# Minibinder substitutions against a reverse transcriptase RNase H-like domain

The target is a reverse transcriptase RNase H-like domain-containing protein from Austropuccinia psidii MF-1.

Target sequence: MKLERIQAYEKIRYALTNAPLLLIPDWKLPFRLYIDACGEGLGAALHQVKIVKDKPYEGPICFISRQIKPTEARYGASQMECLCLVWALEKLHYYLDGSVFEVITDCHAVKSLLNMKTPNRHMLRW

Starting binder: EDYFRIIPREKDENGNLVVIVEGDNPVMLALGYLAGSKIAKRMGAKLILKIPNVKDPEDRDKKLEEAYKFVDEIEEEEKKLEEERRRRR

In silico complex, binder last:
């Protein structure tokens, strides 16, 4: 537990001290939206892939985050990822409305939503 | 990593505006439906689910059937919730 917290801290500190140059959006190209949620917060990164000298280059356009509200603290992992998706789409609608985009997620809890015989009411609110 | 893709501003054979949601499994197709349905509604467009890069037509059809079944369940529950909101007005 302590080691995992130290490793997470080091990753955040590395990112802050080595912040990548942000891309200016090219509105003719597709966007990529990475989402990730944890028990403490929601995060998303908006990227694009550009061709530079005949090679693909993927870089960030912006990053957004927020803390979990007290009413959201009881959500399960799958609910948290769906919340993150809806939140990110709302916050980034300026870029995403009318654009081709991919959403990329790596959450096994989201995959378990279809194993339920009845849709989750939280999923439908989104 | 799993993904879904939203492709707006497409047209079908009849010229109707279409928003395409691509994904290669029912989970991602269902999530893409949630994301894409608001966009399609604002555009007055039809929303279509697709699986790209078909390798096995039977597997594709099975996955699409599962995704549309889930979409149908979502739409019924959303309709029910909207009716509840109208009654409370």
């Amino acid at each position: 537990m302590k080691l995992e917290r130290i490793q997470a801290y080091e990753k955040i500190r590395y990112a802050l001290t080595n912040a990548p140059l942000l891309l200016i959006p090219d509105w003719k190209l597709p966007f990529r939206l990475y989402i990730d949620a944890c028990g403490e917060g929601l995060g998303a990164a908006l990227h694009q892939v550009k061709i530079v000298k005949d090679k693909p280059y993927e870089g960030p356009i912006c990053f957004i985050s927020r803390q979990i509200k007290p009413t959201e603290a009881r959500y399960g992992a799958s609910q948290m990822e769906c919340l993150c998706l809806v939140w990110a789409l709302e916050k980034l609608h300026y870029y995403l409305d009318g654009s081709v985009f991919e959403v990329i997620t790596d959450c096994h809890a989201v995959k378990s939503l279809l194993n339920m015989k009845t849709p989750n009411r939280h999923m439908l609110r989104w | 990593e799993d993904y879904f893709r939203i492709i707006p501003r497409e047209k079908d054979e009849n010229g109707n505006l279409v928003v395409i949601v691509e994904g290669d499994n029912p989970v991602m197709l269902a999530l893409g439906y949630l994301a894409g349905s608001k966009i399609a509604k604002r555009m007055g467009a039809k929303l279509i689910l697709k699986i790209p890069n078909v390798k096995d037509p039977e597997d594709r059809d099975k996955k699409l059937e599962e995704a549309y079944k889930f979409v149908d369940e979502i739409e019924e529950e959303e309709k029910k919730l909207e009716e509840e909101r109208r009654r409370r007005r």

All structures and binding effects described here are predicted by computation, and none has been measured in a laboratory.

## E1K, F4Q, P8M and L34F

Together, E1K, F4Q, P8M and L34F are predicted to be severely damaging, and the starting design remains the current lead. The variant finds no reliable placement on the target. In the lead, binder F4 rests against target L85 and V103, while binder P8 lies along target G98, S99 and V100. Polar glutamine plausibly suits the first, hydrophobic site poorly, although no substitution is tested alone.

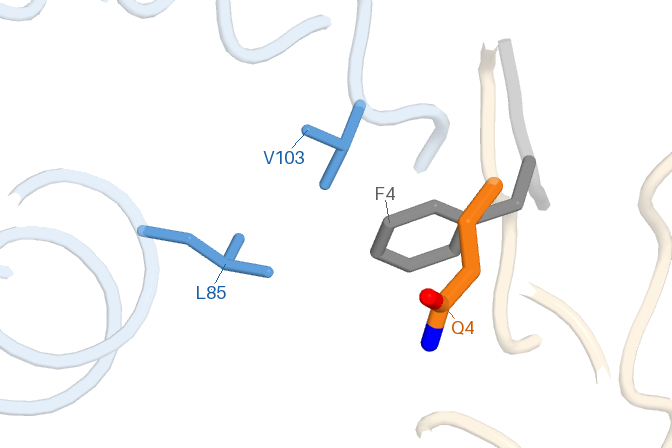
F4Q is laid onto the earlier pose beside target L85 and V103, with the old side chain gray, the new one orange and target residues blue. In every panel, a dashed line is a polar contact in that particular model; only those that persist from model to model count as bonds in the text.

## D2W

D2W is predicted to be tolerated, without displacing the lead. The pose shifts, but binder position 2 keeps its backbone hydrogen bond to target T105. Because that bond needs no particular side chain, it can survive even this bulky replacement.

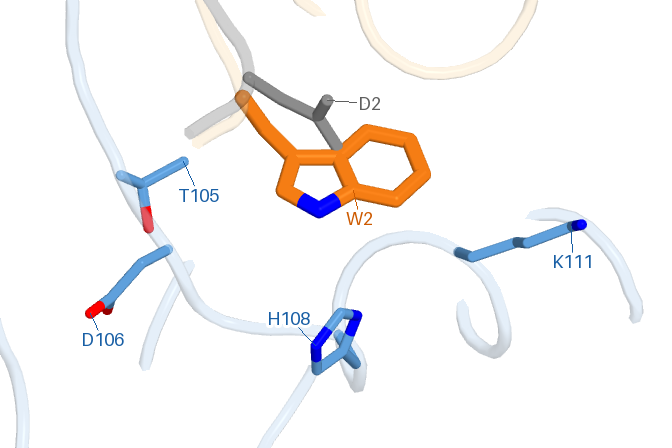
D2W is shown with target T105, D106, H108 and K111.

## Y3R

The calculation favors Y3R, which becomes the current lead. The tyrosine lies against target E102 and I104. Arginine keeps the I104 contact and forms a salt bridge with E102, while binder R5 loses its own bridge to that residue. Position 3 may be the better place from which to reach the carboxylate, despite the positive charge of target R32 nearby.

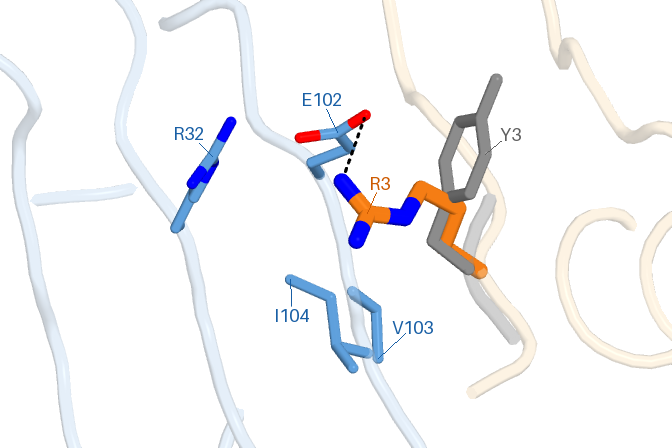
Y3R is shown with target R32, E102, V103 and I104.

## L31D

L31D is predicted to weaken binding sharply and is discarded. The leucine, on the binder's first helix, lightly contacts target C82, L85 and T105. With aspartate the pose moves, leaving position 31 grazing target H108, A109 and V110. Binder V27 also loses target L114, and binder M28 loses target T105. The likely cause is the cost of stripping water from a charge on a largely nonpolar surface.

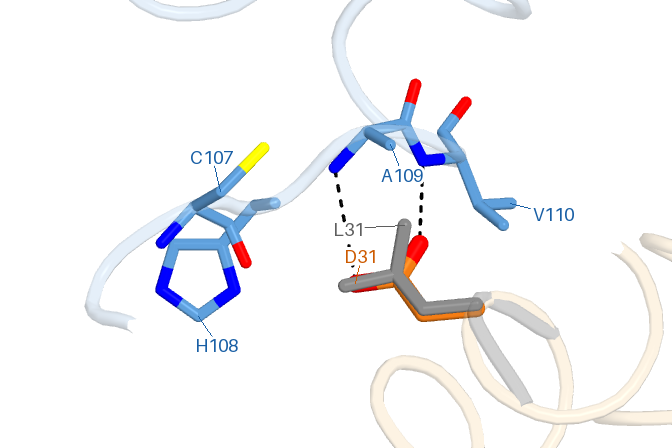
L31D is shown with target C107, H108, A109 and V110, with the old binder laid onto the new pose.

## I6V and F70Y

The design with I6V and F70Y ranks higher and takes the lead. Valine preserves both the backbone hydrogen bond and the side-chain contact with target F101. Binder position 70 gives up its contact with target L114. The gains appear elsewhere: binder L34 meets target V86, binder E77 hydrogen-bonds to target Q79, and binder L81 reaches target Y75. The helices may settle more favorably, but contacts at the substituted positions do not explain the improvement.

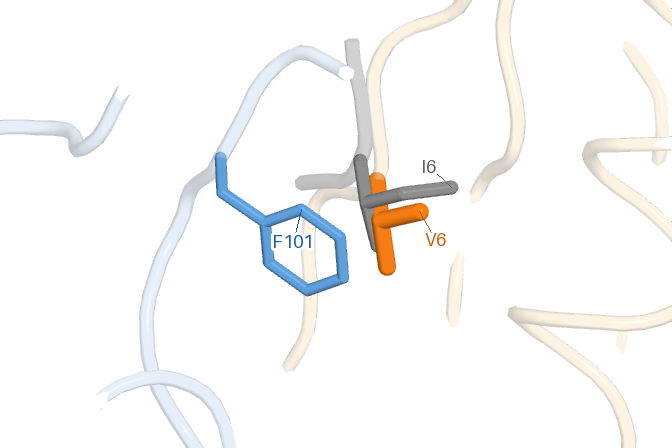
I6V is shown beside target F101.

## I74L, E78L, L81V and E84D

I74L, E78L, L81V and E84D, all on the binder's second helix, are computed to be favorable and are carried forward. Position 74 moves from target C82 to V110 and L114. The new leucine at 78 sits against target V86, which glutamate only brushed. Binder V81 contacts target Y75 and Q79 and adds a backbone hydrogen bond to Y75, while binder D84 comes just within reach of that tyrosine.

Binder L31 and Y70 also gain target C107 and T118, respectively, although binder R9 loses its hydrogen bond to target G98. Better hydrophobic coverage is a reasonable explanation, with the credit belonging to the group.

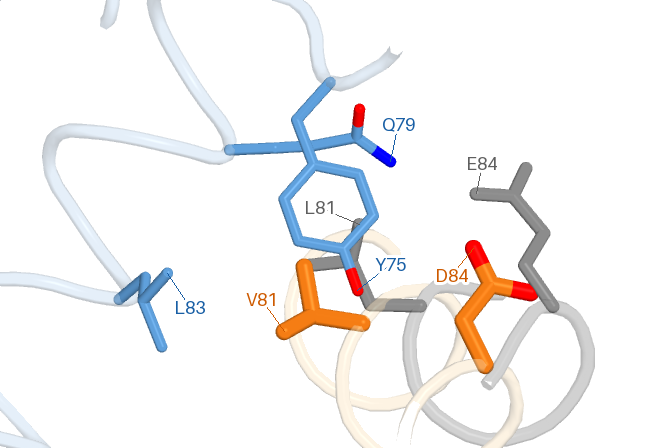
L81V and E84D are shown with target Y75, Q79 and L83, with the old binder laid onto the new pose.

## D2L, Y70L, K80S and V81W

Combining D2L, Y70L, K80S and V81W is disfavored by the calculation, so the lead stands. In the current lead, binder D2 has a salt bridge to target K111, which leucine cannot make. Binder L70 loses the tyrosine's contacts with target L114 and T118. As the pose shifts, binder W81 leaves target Y75 and Q79 for W126, and binder position 80 trades a faint contact with target Q79 for one with R125. These changes suggest that the second helix is unseated.

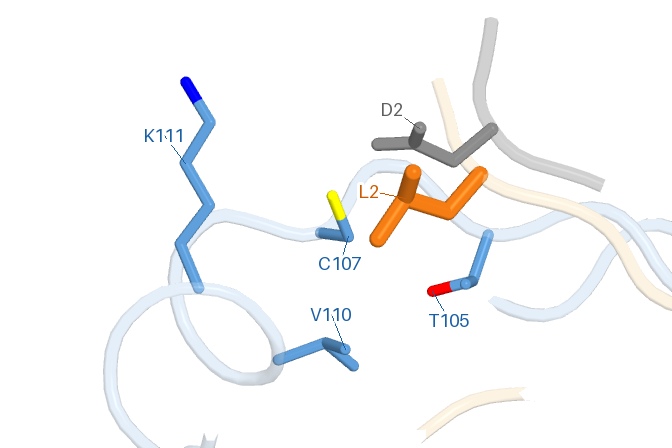
D2L is shown with target T105, C107, V110 and K111.

## R42N

R42N leaves predicted binding essentially unchanged and is not kept. The binder's salt bridge to target D97 disappears, while binder R9 regains its hydrogen bond to the backbone of target G98. The bridge appears dispensable, perhaps because water competes well for both charges.

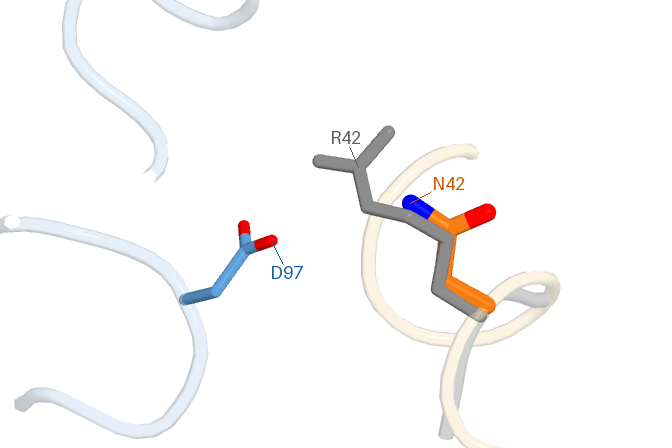
R42N is shown beside target D97.

## A35Y and D84R

With A35Y and D84R, the design ranks far lower and is set aside. Binder A35 fits against target L85, whereas tyrosine extends to target L89 and F101, and binder K38 loses target V86. Binder R84 lacks the aspartate's slight contact with target Y75. The ring may crowd a closely fitting helix, but the charge reversal could also contribute.

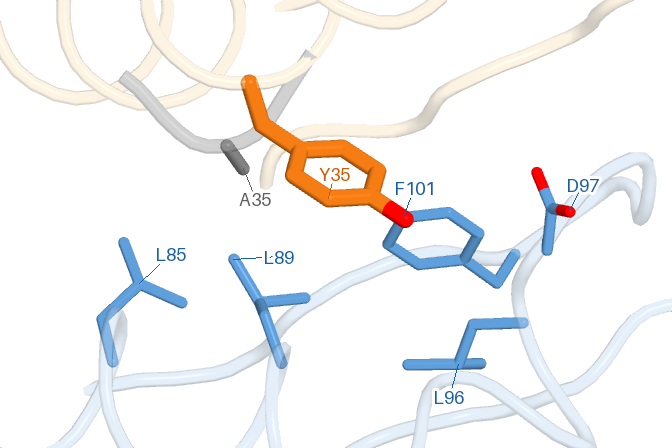
A35Y is shown with target L85, L89, L96, D97 and F101.

## E1F and V27I

E1F with V27I is computed to be neutral, and the lead is retained. Phenylalanine extends the binder's N-terminal contact from target I104 to T105 and D106. Binder I27 meets target K111 and L114 just as valine does. Neither larger side chain appears to add much.

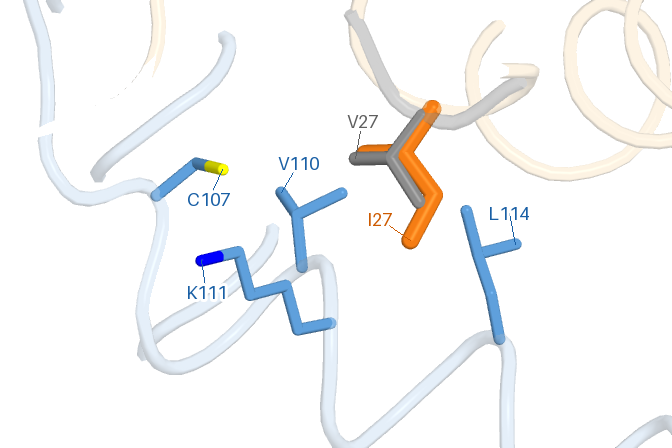
V27I is shown with target C107, V110, K111 and L114.

## E1Y, P8Q, A35F and Y70W

The combination of E1Y, P8Q, A35F and Y70W is computed to be unfavorable and is dropped. Several new contacts form. Binder Y1 adds target D106, binder Q8 hydrogen-bonds to the backbone of target L96, G98 and S99, and binder F35 spreads from target L85 to V86 and L89. However, the pose shifts, binder W70 exchanges target L114 and T118 for L113, and binder D2 loses its bridge to target K111. The added contacts seem not to repay the disturbance to the existing fit.

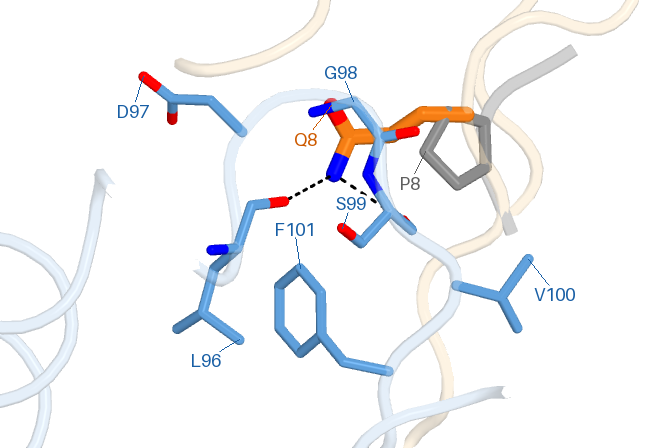
P8Q is shown with the target segment from L96 to F101.

## P8Y, A35V, E73Q and V81Y

A large loss of binding is predicted for P8Y, A35V, E73Q and V81Y, leaving the lead in place. No dependable complex emerges, so the new contacts cannot be read. Binder positions 8, 35 and 81 all grow where they already touch the target, and glutamine cannot make the salt bridge from binder E73 to target K117. Crowding is plausible, but the cause is unresolved.

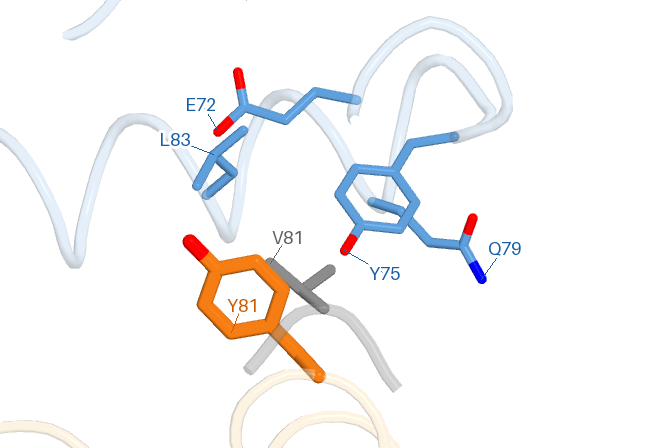
V81Y is shown with target E72, Y75, Q79 and L83.

## E66L and E73I

E66L and E73I are predicted to strengthen binding, giving a new lead. Binder I73 forgoes the salt bridge to target K117 but still lies against L114 and K117. Isoleucine may better match that leucine and the hydrocarbon part of the lysine. Binder L66 makes a marginal new contact with target T118. Further along the helix, binder L74 gains target C82, and binder D84 hydrogen-bonds to target Y75. The two substitutions' contributions cannot be separated.

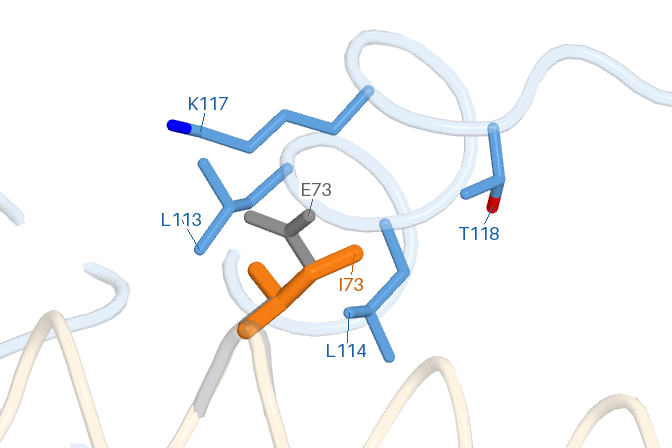
E73I is shown with target L113, L114, K117 and T118.

## R9T and L31F

The calculation finds little difference with R9T and L31F, and neither is adopted. Binder T9 lacks the arginine's hydrogen bond to target G98. Binder F31 keeps target L85 and exchanges C107 for E81, C82 and T105, while binder L74 loses target C82. Set beside L31D, this suggests that nonpolar character matters more than exact shape at position 31.

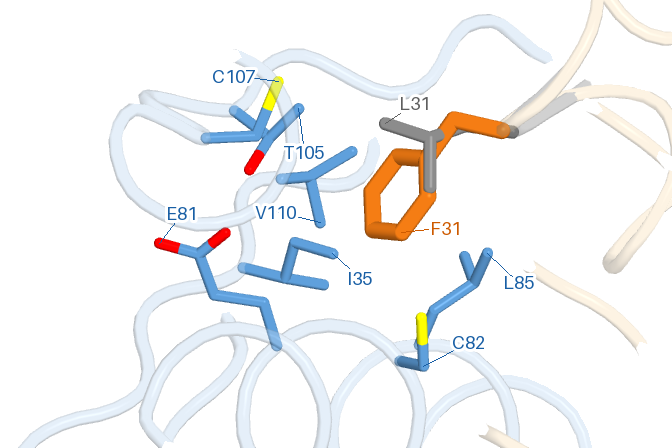
L31F is shown with target I35, E81, C82, L85, T105, C107 and V110.

## V6I, R9G, V27A and R42K

V6I, R9G, V27A and R42K are predicted to be tolerated together, and the lead is unchanged. Binder I6 holds target F101 as valine does, and binder K42 preserves the bridge to target D97. Binder G9 loses the hydrogen bond to target G98, and binder A27 only skims target K111 and L114. These positions appear to allow some latitude.

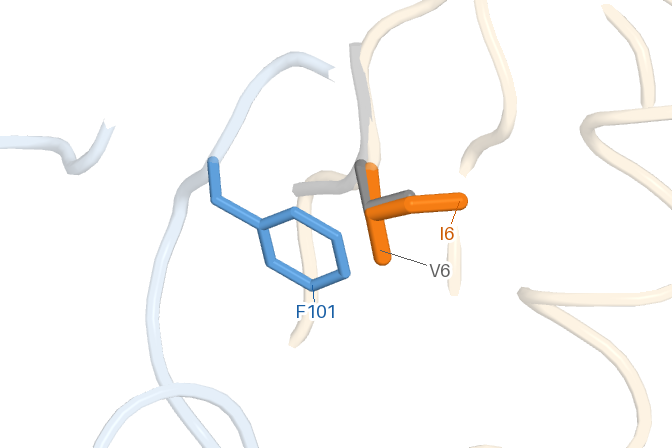
V6I is shown beside target F101.

## M43R

M43R ranks about level with the lead and is not retained. The binder's methionine has no persistent target contact, and arginine merely brushes target G98, consistent with a position at the rim of the interface.

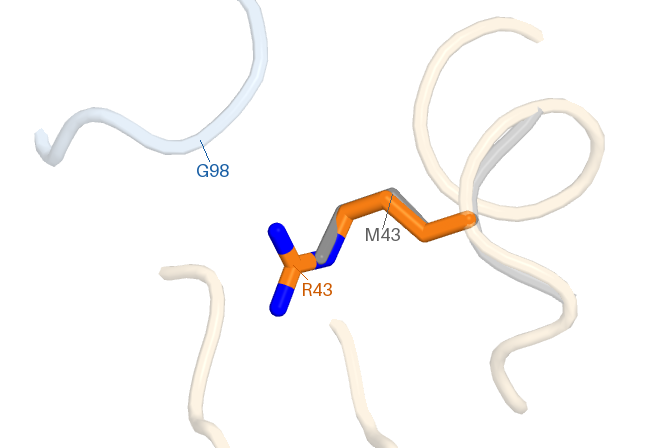
M43R is shown beside target G98.

## R3A, R9V, L66P and E77A

R3A, R9V, L66P and E77A are strongly disfavored by the calculation and are rejected. Binder A3 still touches target E102 and I104 but cannot form the salt bridge. Binder A77 loses the hydrogen bond to target Q79 and the contact with L113, and binder V9 loses target G98. Proline at 66 no longer reaches target T118 and may distort the second helix. The pose shifts, and binder R85 loses its bridge to target E72. Several of these losses could contribute.

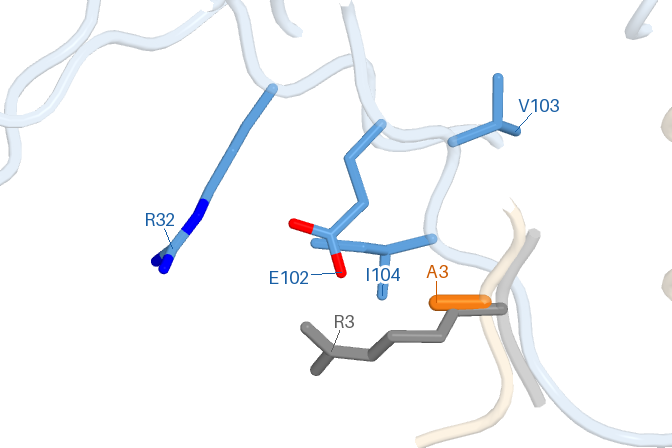
R3A is shown with target R32, E102, V103 and I104.

## The resulting design

The best design overall is the one produced by E66L and E73I, which also carries Y3R, I6V, F70Y, I74L, E78L, L81V and E84D. It ranks far higher than the start, and its interface is predicted with confidence.

Final binder: EDRFRVIPREKDENGNLVVIVEGDNPVMLALGYLAGSKIAKRMGAKLILKIPNVKDPEDRDKKLELAYKYVDILEEELKKVEEDRRRRR

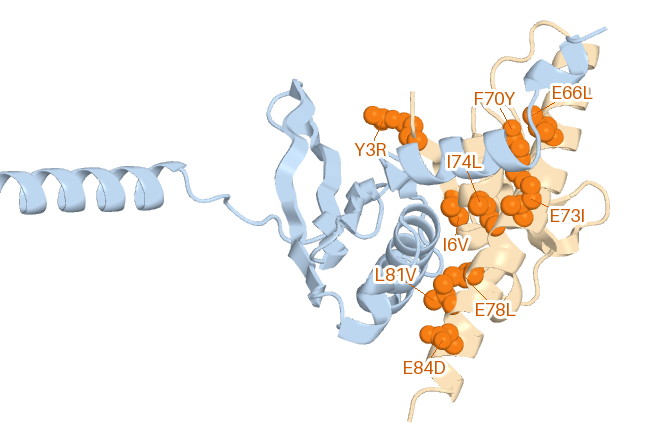
The final complex shows the target in pale blue and the binder in pale orange, with side chains that differ from the start as orange spheres.

## What the predictions favor for this target

The predictions favor a binder strand that pairs with the target backbone, through binder positions 2, 4 and 6 and target T105, V103 and F101. The best design places hydrophobic side chains at 4 and 6, with F4 against target L85 and V103. Arginine at 3, facing target E102, is the only improvement traced to a single substitution.

On the first helix, the calculations favor a nonpolar residue at 31 and, less certainly, alanine at 35, both facing target L85. Every design that enlarges position 35 ranks lower, though each carries other substitutions.

On the second helix, they favor aliphatic residues at 73, 74 and 78, covering target L114, V110, C82 and V86, with Y70 beside target L114 and T118. Compact V81 and polar E77 and D84 meet target Q79 and Y75. Binder positions 9, 27, 42 and 43 appear more permissive.

The clearest thing to avoid is a negative charge at binder position 31. Grouped substitutions also argue for caution with a polar residue at 4, replacement of P8, aromatic bulk at 35 or 81, and proline within the second helix.